Mutating a minibinder against a WXG100 family protein

The target was a WXG100 family type VII secretion target protein from Lactobacillales.

Target sequence: MSKIEINGSELTSAIETATSMQKAIKDSLSKADKLQAKLKDCKWRGEAKQSFVAYFDLIHQYHQDFEKALNKQKKALKFLDEAIPDFDSLPAPTKVRNL

Starting binder sequence: LTLKQLKKNAKFTKKMQKKFNKLIKKAEKLAKIVEEAEEEAEEEEEEEEEEEEEEEEEVEEELEGWIASLKKAKKAHKKFLKALKKIL

This is the structural model for those sequences.
């Protein structure tokens, strides 16, 4: 059991993809917020609209919860990344004691 | 310690990928609801139907934009899950 380590470059790549995913989720939630505002202020009426709004409100809340959960996951990865770089930044002679 | 947190994170992310698929499918169902409403309005010929039809079309356009953005976000989420699996 001599070489099981978290690869710093793979962690950095994961944080980069989490950042891209967070932006994409935020952009899509912004569009859902726009649609919600439109539904409150539009002249569309009737049972079809009422059904649409009922489904949309549930889906919209699910989308908000999904974004919140993903923000927590990115935060956990960033915390781990902050703990690891101190070891990676040490000069090679300082790391000799690990051999 | 931190490896356990990464494994929990990856399990949760995989679960959320399935929920993302469900989110997109439900949003696509909303498109059918508004499409059917537009077809019914055309058949009834009511006095105020022009304004209502325009508003329904605006809703449909915004909904399509939202669905497209969800599909983009799903692709980004899949890349994130793939990156997490690489660490583990």
């Amino acid at each position: 059991m001599s070489k099981i380590e978290i690869n710093g470059s793979e962690l950095t790549s994961a944080i980069e993809t989490a950042t891209s995913m967070q932006k994409a989720i935020k952009d899509s939630l912004s569009k859902a917020d726009k649609l919600q505002a439109k539904l409150k202020d539009c002249k569309w009426r009737g049972e079809a609209k009422q059904s649409f709004v009922a489904y949309f409100d549930l889906i919209h809340q699910y989308h908000q919860d999904f974004e919140k959960a993903l923000n927590k996951q990115k935060k956990a990865l960033k915390f781990l990344d902050e703990a690891i770089p101190d070891f990676d930044s040490l000069p090679a002679p300082t790391k000799v004691r690990n051999l | 310690l931190t490896l356990k947190q990464l494994k929990k994170n990856a399990k949760f992310t995989k679960k959320m990928q399935k929920k993302f698929n469900k989110l997109i499918k439900k949003a696509e169902k909303l498109a059918k609801i508004v499409e059917e409403a537009e077809e019914e309005a055309e058949e009834e010929e009511e006095e105020e139907e022009e304004e209502e039809e325009e508003e329904e079309e605006e809703v449909e356009e915004e909904l399509e934009g939202w669905i497209a953005s969800l599909k983009k976000a799903k692709k980004a989420h899949k890349k994130f899950l793939k990156a997490l699996k690489k660490i583990l």

All structures and binding outcomes described here were computed, and none was measured in an assay.

The first mutant of the binder carried L6I, M16A, E58G and L70T. Its L6 had rested on target I6 and L80, M16 on target F66 and A69, and L70 on target S28 and H63, while E58 formed a salt bridge with target K38. The mutant was predicted to bind far worse, so the starting design remained the current lead. No reliable complex emerged. Shrinking nonpolar side chains and placing a flexible glycine in a helix could both have contributed.

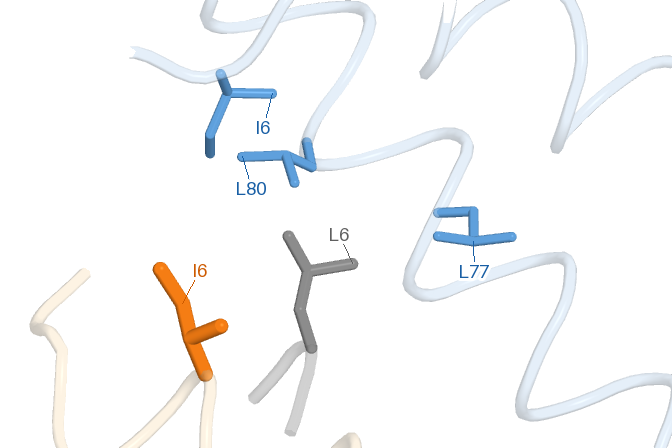
L6I beside target I6, L77 and L80, overlaid on the starting design's pose, with the old side chain gray, the new one orange and target residues blue. Dashes in these pictures mark polar contacts in a single prediction; the discussion ignores those that don't recur across predictions.

A27V changed a binder alanine that only grazed target I59. It was predicted to bind better and became the current lead. Valine also just grazed that residue, so its own contacts did not explain the gain. Its bulk may have adjusted nearby packing, since binder F20 now reached target L70 and binder L23 reached target F66.

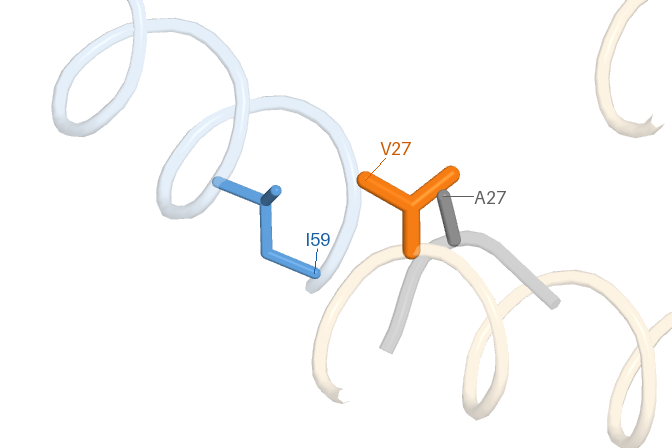
A27V beside target I59.

Next came T2H, N9Q and E56I. In the current lead, T2 lay against target L80, N9 brushed target Q73, A76 and L77, and E56 touched and hydrogen-bonded to target W44. This was a better predicted binder, and all three mutations were carried forward. Histidine and isoleucine kept the same partners, while glutamine hydrogen-bonded to target Q73. The longer amide and a nonpolar neighbour for the tryptophan were both plausible benefits, though neither was tested alone.

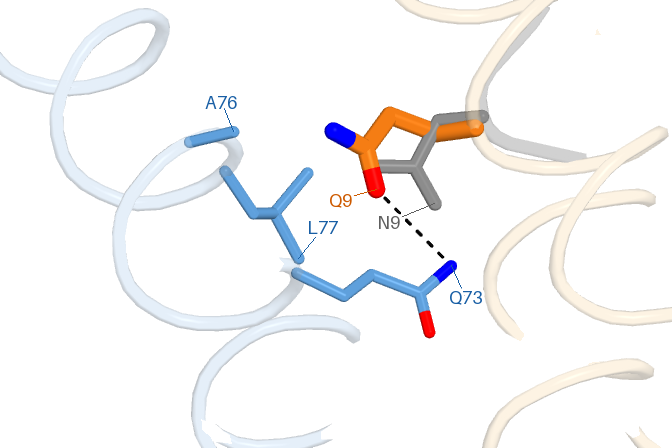
N9Q with target Q73, A76 and L77.

Another mutant combined E52S, I56F, L63E and W66Y. Binder E52 and I56 had flanked target W44, with E52 also hydrogen-bonding to the backbone of target R45. L63 had touched target F52, and W66 had nestled among target A32, L35, F56, I59 and H63, hydrogen-bonding to the histidine. Predicted binding was worse. Serine lost steady contact, and tyrosine kept the hydrogen bond but left target L35, F56 and I59. Glutamate put a charge against target L35 and F52, which probably added to the cost.

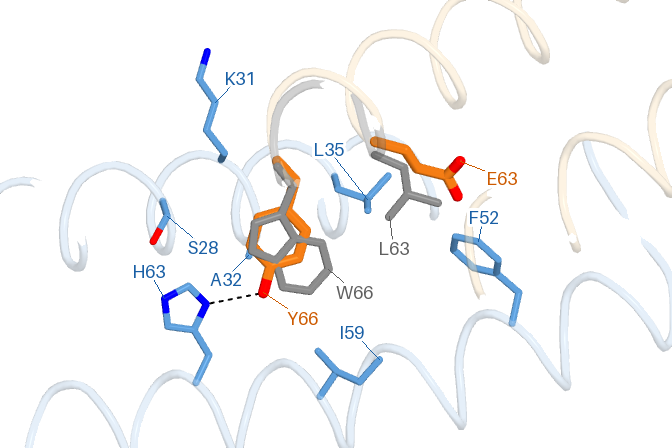
W66Y and L63E with target S28, K31, A32, L35, F52, I59 and H63.

L30F, E51Q, S69P and L84Y followed. Binder L30 had sat among target F52, Y55, F56 and I59, and E51 had paired with target K43. S69 had hydrogen-bonded to target S28, and L84 had touched target L77. This was a far poorer predicted binder, with no dependable docked structure. Proline may have disrupted the second helix, and the larger rings may have crowded the interface.

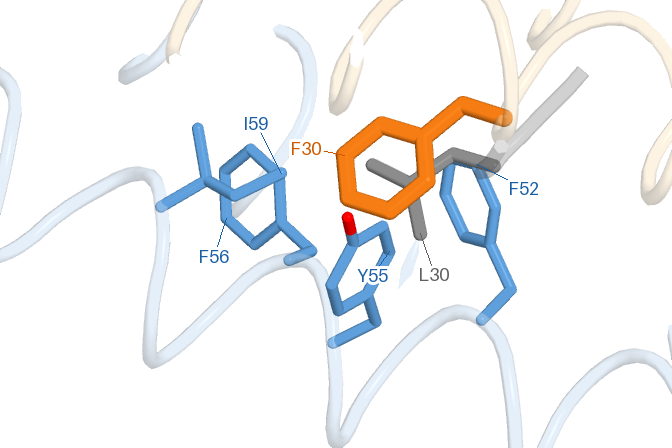
L30F with target F52, Y55, F56 and I59.

E52M alone replaced the binder glutamate that touched target W44 and bonded to the backbone of target R45. Predicted binding was about the same, and the current lead stood. Methionine lay against both residues without the hydrogen bond, suggesting that a long side chain's packing could substitute for it.

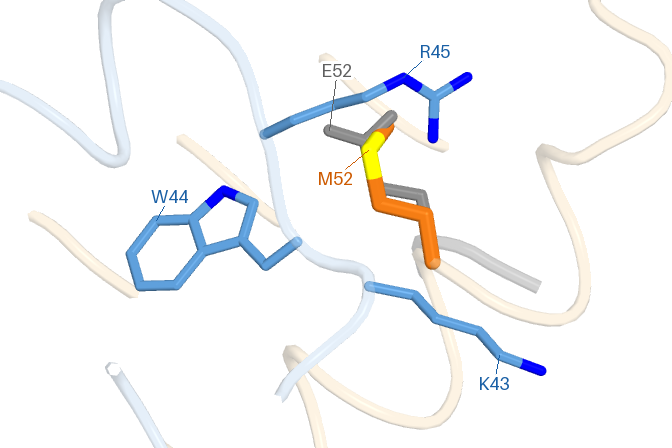
E52M with target K43, W44 and R45.

The next mutant carried L6V, E51K, E62L and G65S. Binder L6 had touched target L80, and E51 had formed a salt bridge with target K43. E62 had only skimmed target K34, L35 and K38, and G65 target K31. It was predicted to bind worse. Leucine 62 settled against its neighbours, but valine and serine made little contact. Lysine 51 replaced the salt bridge with like charges, which may have helped outweigh the added packing.

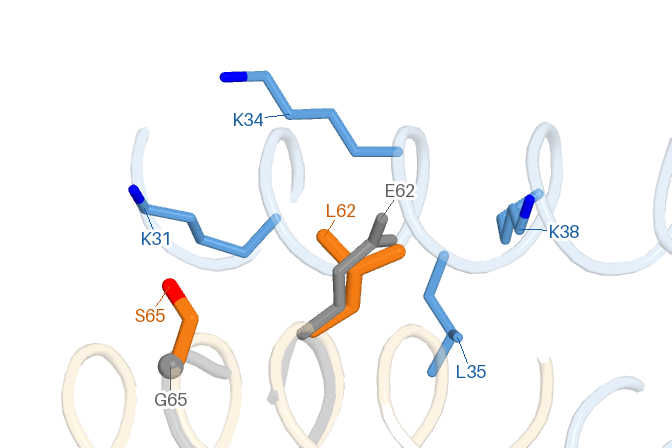
E62L and G65S with target K31, K34, L35 and K38.

K26D, L70M and A73R altered binder residues that had rested on target I59, on target S28 and H63, and on target A24 and I25, respectively. Predicted binding was far worse. Aspartate and methionine scarcely reached the target. Arginine extended to target H63 and F66, and binder W66 lost its hydrogen bond to that histidine. A large charged group probably fitted poorly where alanine had allowed close approach.

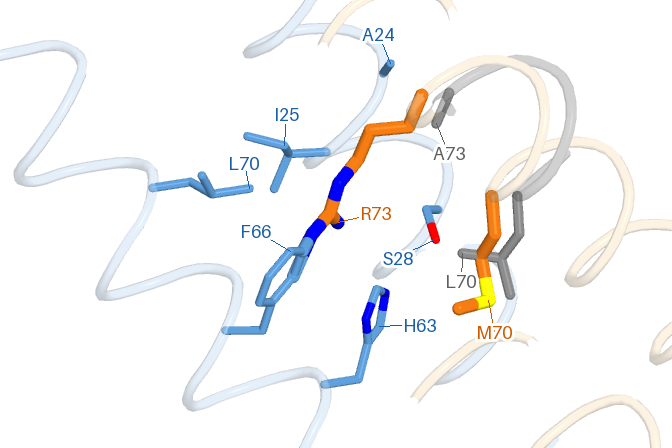
A73R and L70M with target A24, I25, S28, H63, F66 and L70.

F20W, L23E and W66A were then combined. Binder F20 had touched target I25 and F66, L23 had touched target Y62 and H63, and W66 had filled the space between target L35, F56, I59 and H63. The result was a far poorer predicted binder. Positions 20 and 23 kept their partners, but alanine 66 made only a backbone hydrogen bond to target S28. Losing the indole ring was a likely cost, as was partly burying glutamate.

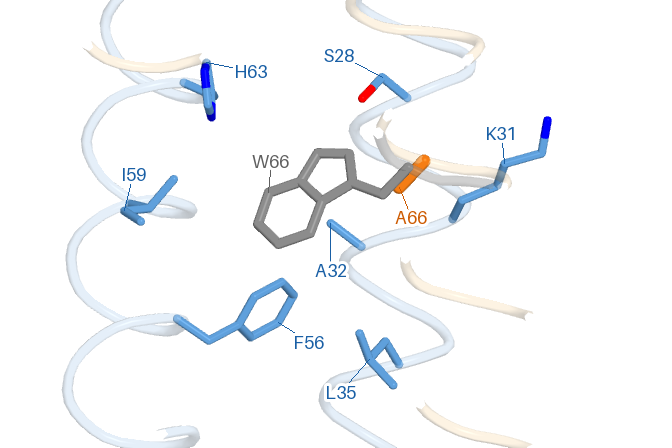
W66A with target S28, K31, A32, L35, F56, I59 and H63.

Another mutant carried E55L, L63M and A83I. Binder E55 had lain along target C42 and K43, bonding to the lysine's backbone, while L63 touched target F52 and A83 target A14. Predicted binding hardly changed, and the mutations were not kept. Leucine additionally reached target K38 and W44, methionine target L35, and isoleucine target T17. The lost hydrogen bond and packing lost elsewhere may have offset these additions.

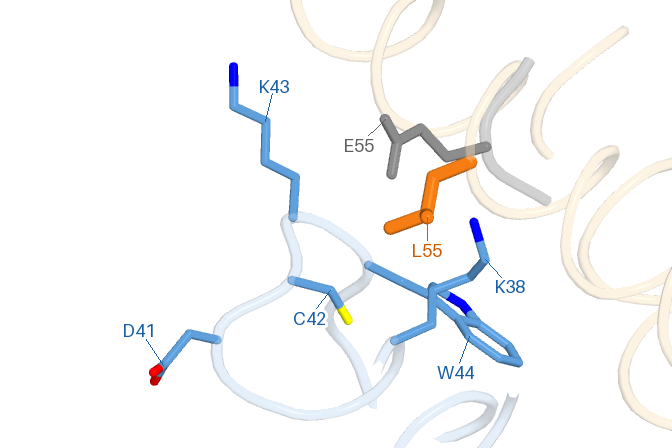
E55L with target K38, D41, C42, K43 and W44.

I56V, K79N and F80W came next. Binder I56 had touched target W44, K79 had grazed target T17, and F80 had sat among target T17, A18, M21, Q73 and L77. This mutant was predicted to bind worse. All kept their partners, and tryptophan added target K74, so the contacts gave no clear explanation. The larger ring may have fitted less comfortably.

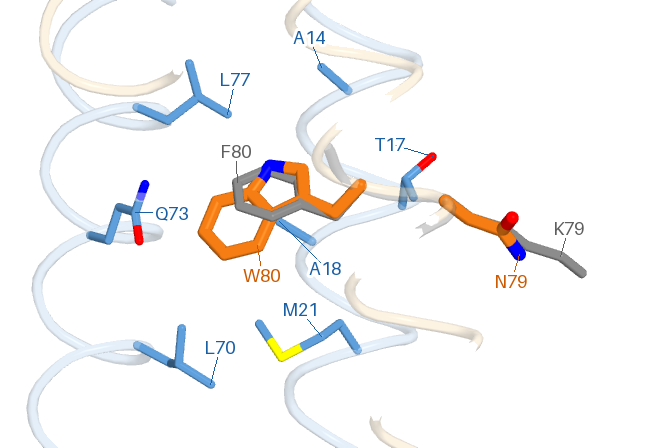
F80W and K79N with target A14, T17, A18, M21, L70, Q73 and L77.

I87V trimmed a binder side chain resting on target E10 and L11. Predicted binding stayed roughly level, and the current lead was retained. Valine touched the same residues, so the extra carbon seemed dispensable.

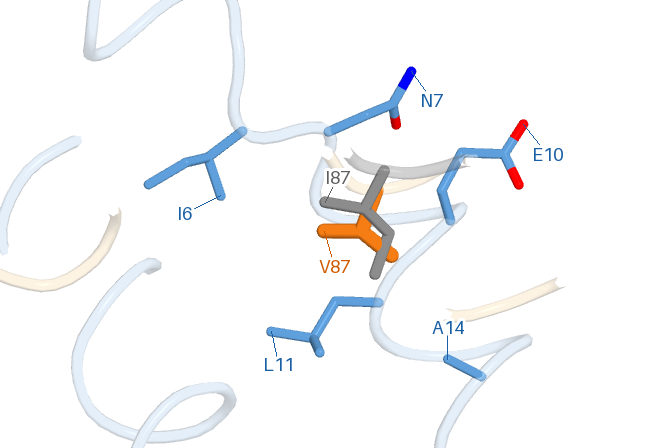
I87V with target I6, N7, E10, L11 and A14.

F20L, K26L, I33M and L88Q formed the next mutant. Binder F20 had touched target I25 and F66, K26 target I59, and I33 target F52 and Y55, while L88 had no lasting contact. It was predicted to bind better and became the current lead. Leucine 20 kept only target F66, leucine 26 stayed on target I59, methionine added target S51, and glutamine remained free. A nonpolar partner for the target's isoleucine and methionine's longer reach may have helped, but their effects could not be separated.

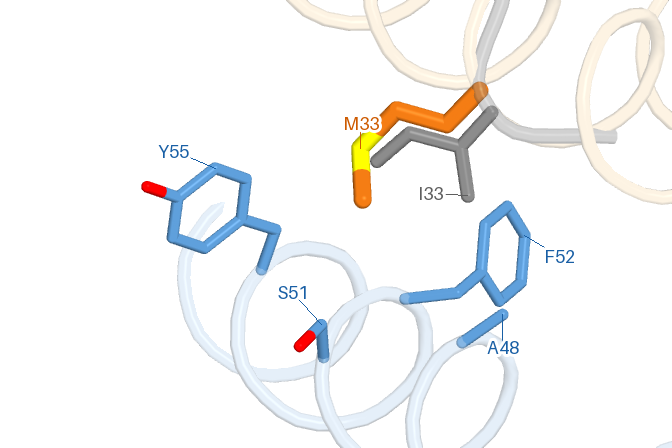
I33M with target A48, S51, F52 and Y55.

V34I, E51Q, L63P and F80L were made on this background. Binder V34 had touched target W44 and F52, E51 had paired with target K43, L63 had touched target L35 and F52, and F80 had spanned target T17, A18, Q73 and L77. Predicted binding fell sharply. Isoleucine lost target W44, glutamine lost the salt bridge, and leucine reached only target A14 and A18. Proline made little contact and probably distorted its helix.

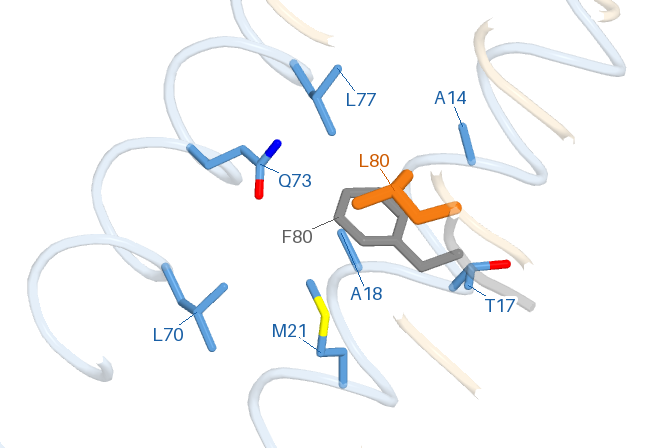
F80L with target A14, T17, A18, M21, L70, Q73 and L77.

L23F, L63I and L70K replaced binder leucines that had lain against target Y62 and H63, target L35 and F52, and target S28 and H63, respectively. The mutant was a far poorer predicted binder, and no credible pose was found. A ring and a charge near the target's histidine may have disturbed the middle of the interface.

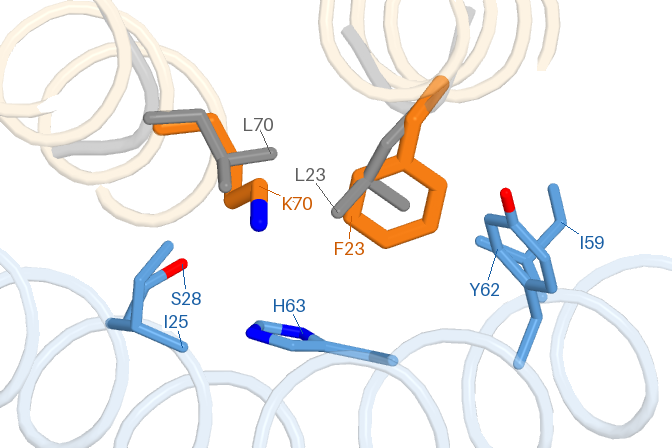
L23F and L70K with target I25, S28, I59, Y62 and H63.

L3V, F80M and A83T followed. Binder L3 had touched target I4, F80 target T17, A18, Q73 and L77, and A83 target A14. This was a comparable predicted binder, and the current lead stood. Valine shifted to target I6, and threonine hydrogen-bonded to target T17. Methionine lost target L77 but gained target M21 and L70, suggesting that a flexible chain could stand in for the ring, at least alongside these mutations.

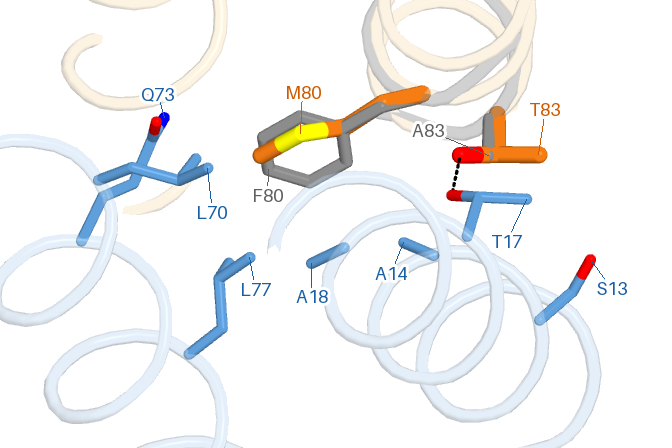
F80M and A83T with target S13, A14, T17, A18, L70, Q73 and L77.

Another mutant carried H2I, F12T, L30Y and A37V. Binder H2 had touched target I84, F12 target Q73, and A37 target W44, while L30 sat among target F52, Y55, F56 and I59. It was predicted to bind worse. Isoleucine and valine gained neighbours, but threonine nearly lost contact. Tyrosine hydrogen-bonded to the backbone of target F52, yet binder V59 came away from target W44 and F52, possibly through crowding.

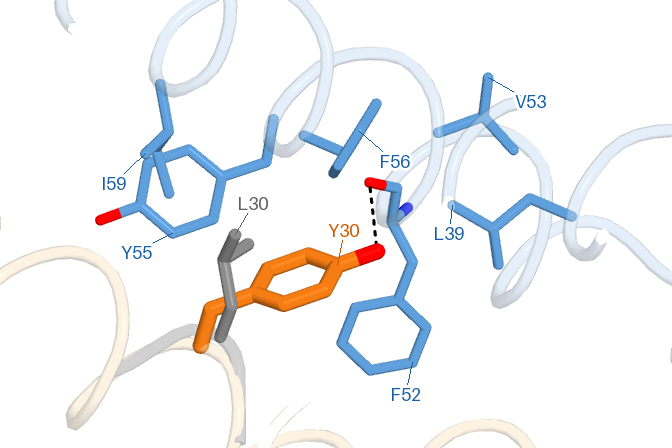
L30Y with target L39, F52, V53, Y55, F56 and I59.

Q5L, L23K and S69T changed binder residues that had rested on target L80, on target Y62 and H63, and on target S28 and K31, respectively. Predicted binding was worse. Leucine barely reached the target, while threonine preserved serine's hydrogen bond to target S28. Lysine bonded to target H63, but binder K19 lost its hold on target Y62 and F66. The new bond may not have repaid the cost of partly burying a charge.

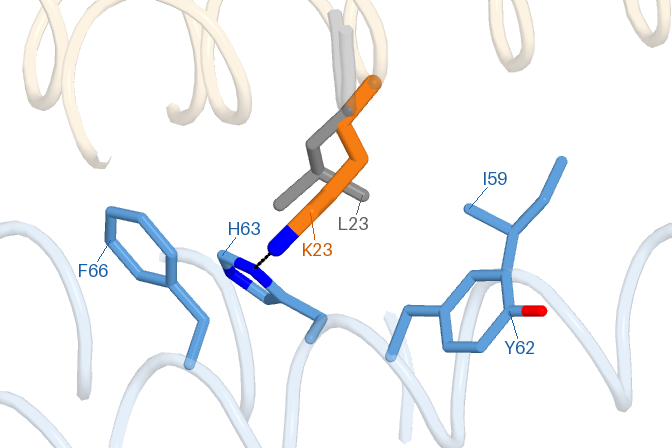
L23K with target I59, Y62, H63 and F66.

The best design carried T2H, N9Q, F20L, K26L, A27V, I33M, E56I and L88Q. It was predicted to bind far better than the starting design, with a confidently modelled interface.

Final binder sequence: LHLKQLKKQAKFTKKMQKKLNKLIKLVEKLAKMVEEAEEEAEEEEEEEEEEEEEEIEEVEEELEGWIASLKKAKKAHKKFLKALKKIQ

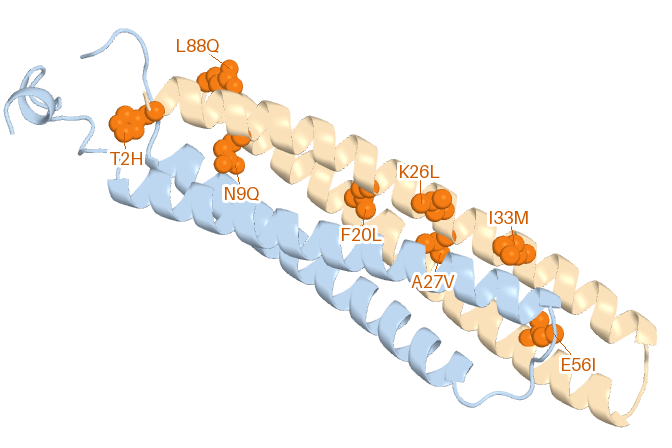
The final complex, with the target pale blue, the binder pale orange and side chains that differ from the start as orange spheres.

For this target, the predictions favored two intact helices presenting closely fitted nonpolar side chains, though most evidence came from grouped mutations. At the centre, they favored binder W66 against target L35, F56, I59 and H63, with leucines at binder positions 23, 30 and 70 and a small residue at 73. Leucine or methionine suited binder position 63, and phenylalanine or methionine position 80. The improved designs added valine at 27, leucines at 20 and 26, methionine at 33 near target F52 and Y55, and isoleucine at 56 against target W44.

Among polar contacts, the predictions favored binder Q9 bonding to target Q73 and acidic binder residues facing target K38 and K43. Binder positions 52, 55, 83 and 87 tolerated some change. They disfavored mutants with prolines within the helices, charges at binder positions 23, 63, 70 or 73, aromatic rings at 30, or smaller residues at 66. Extra contacts alone did not reliably improve predicted binding.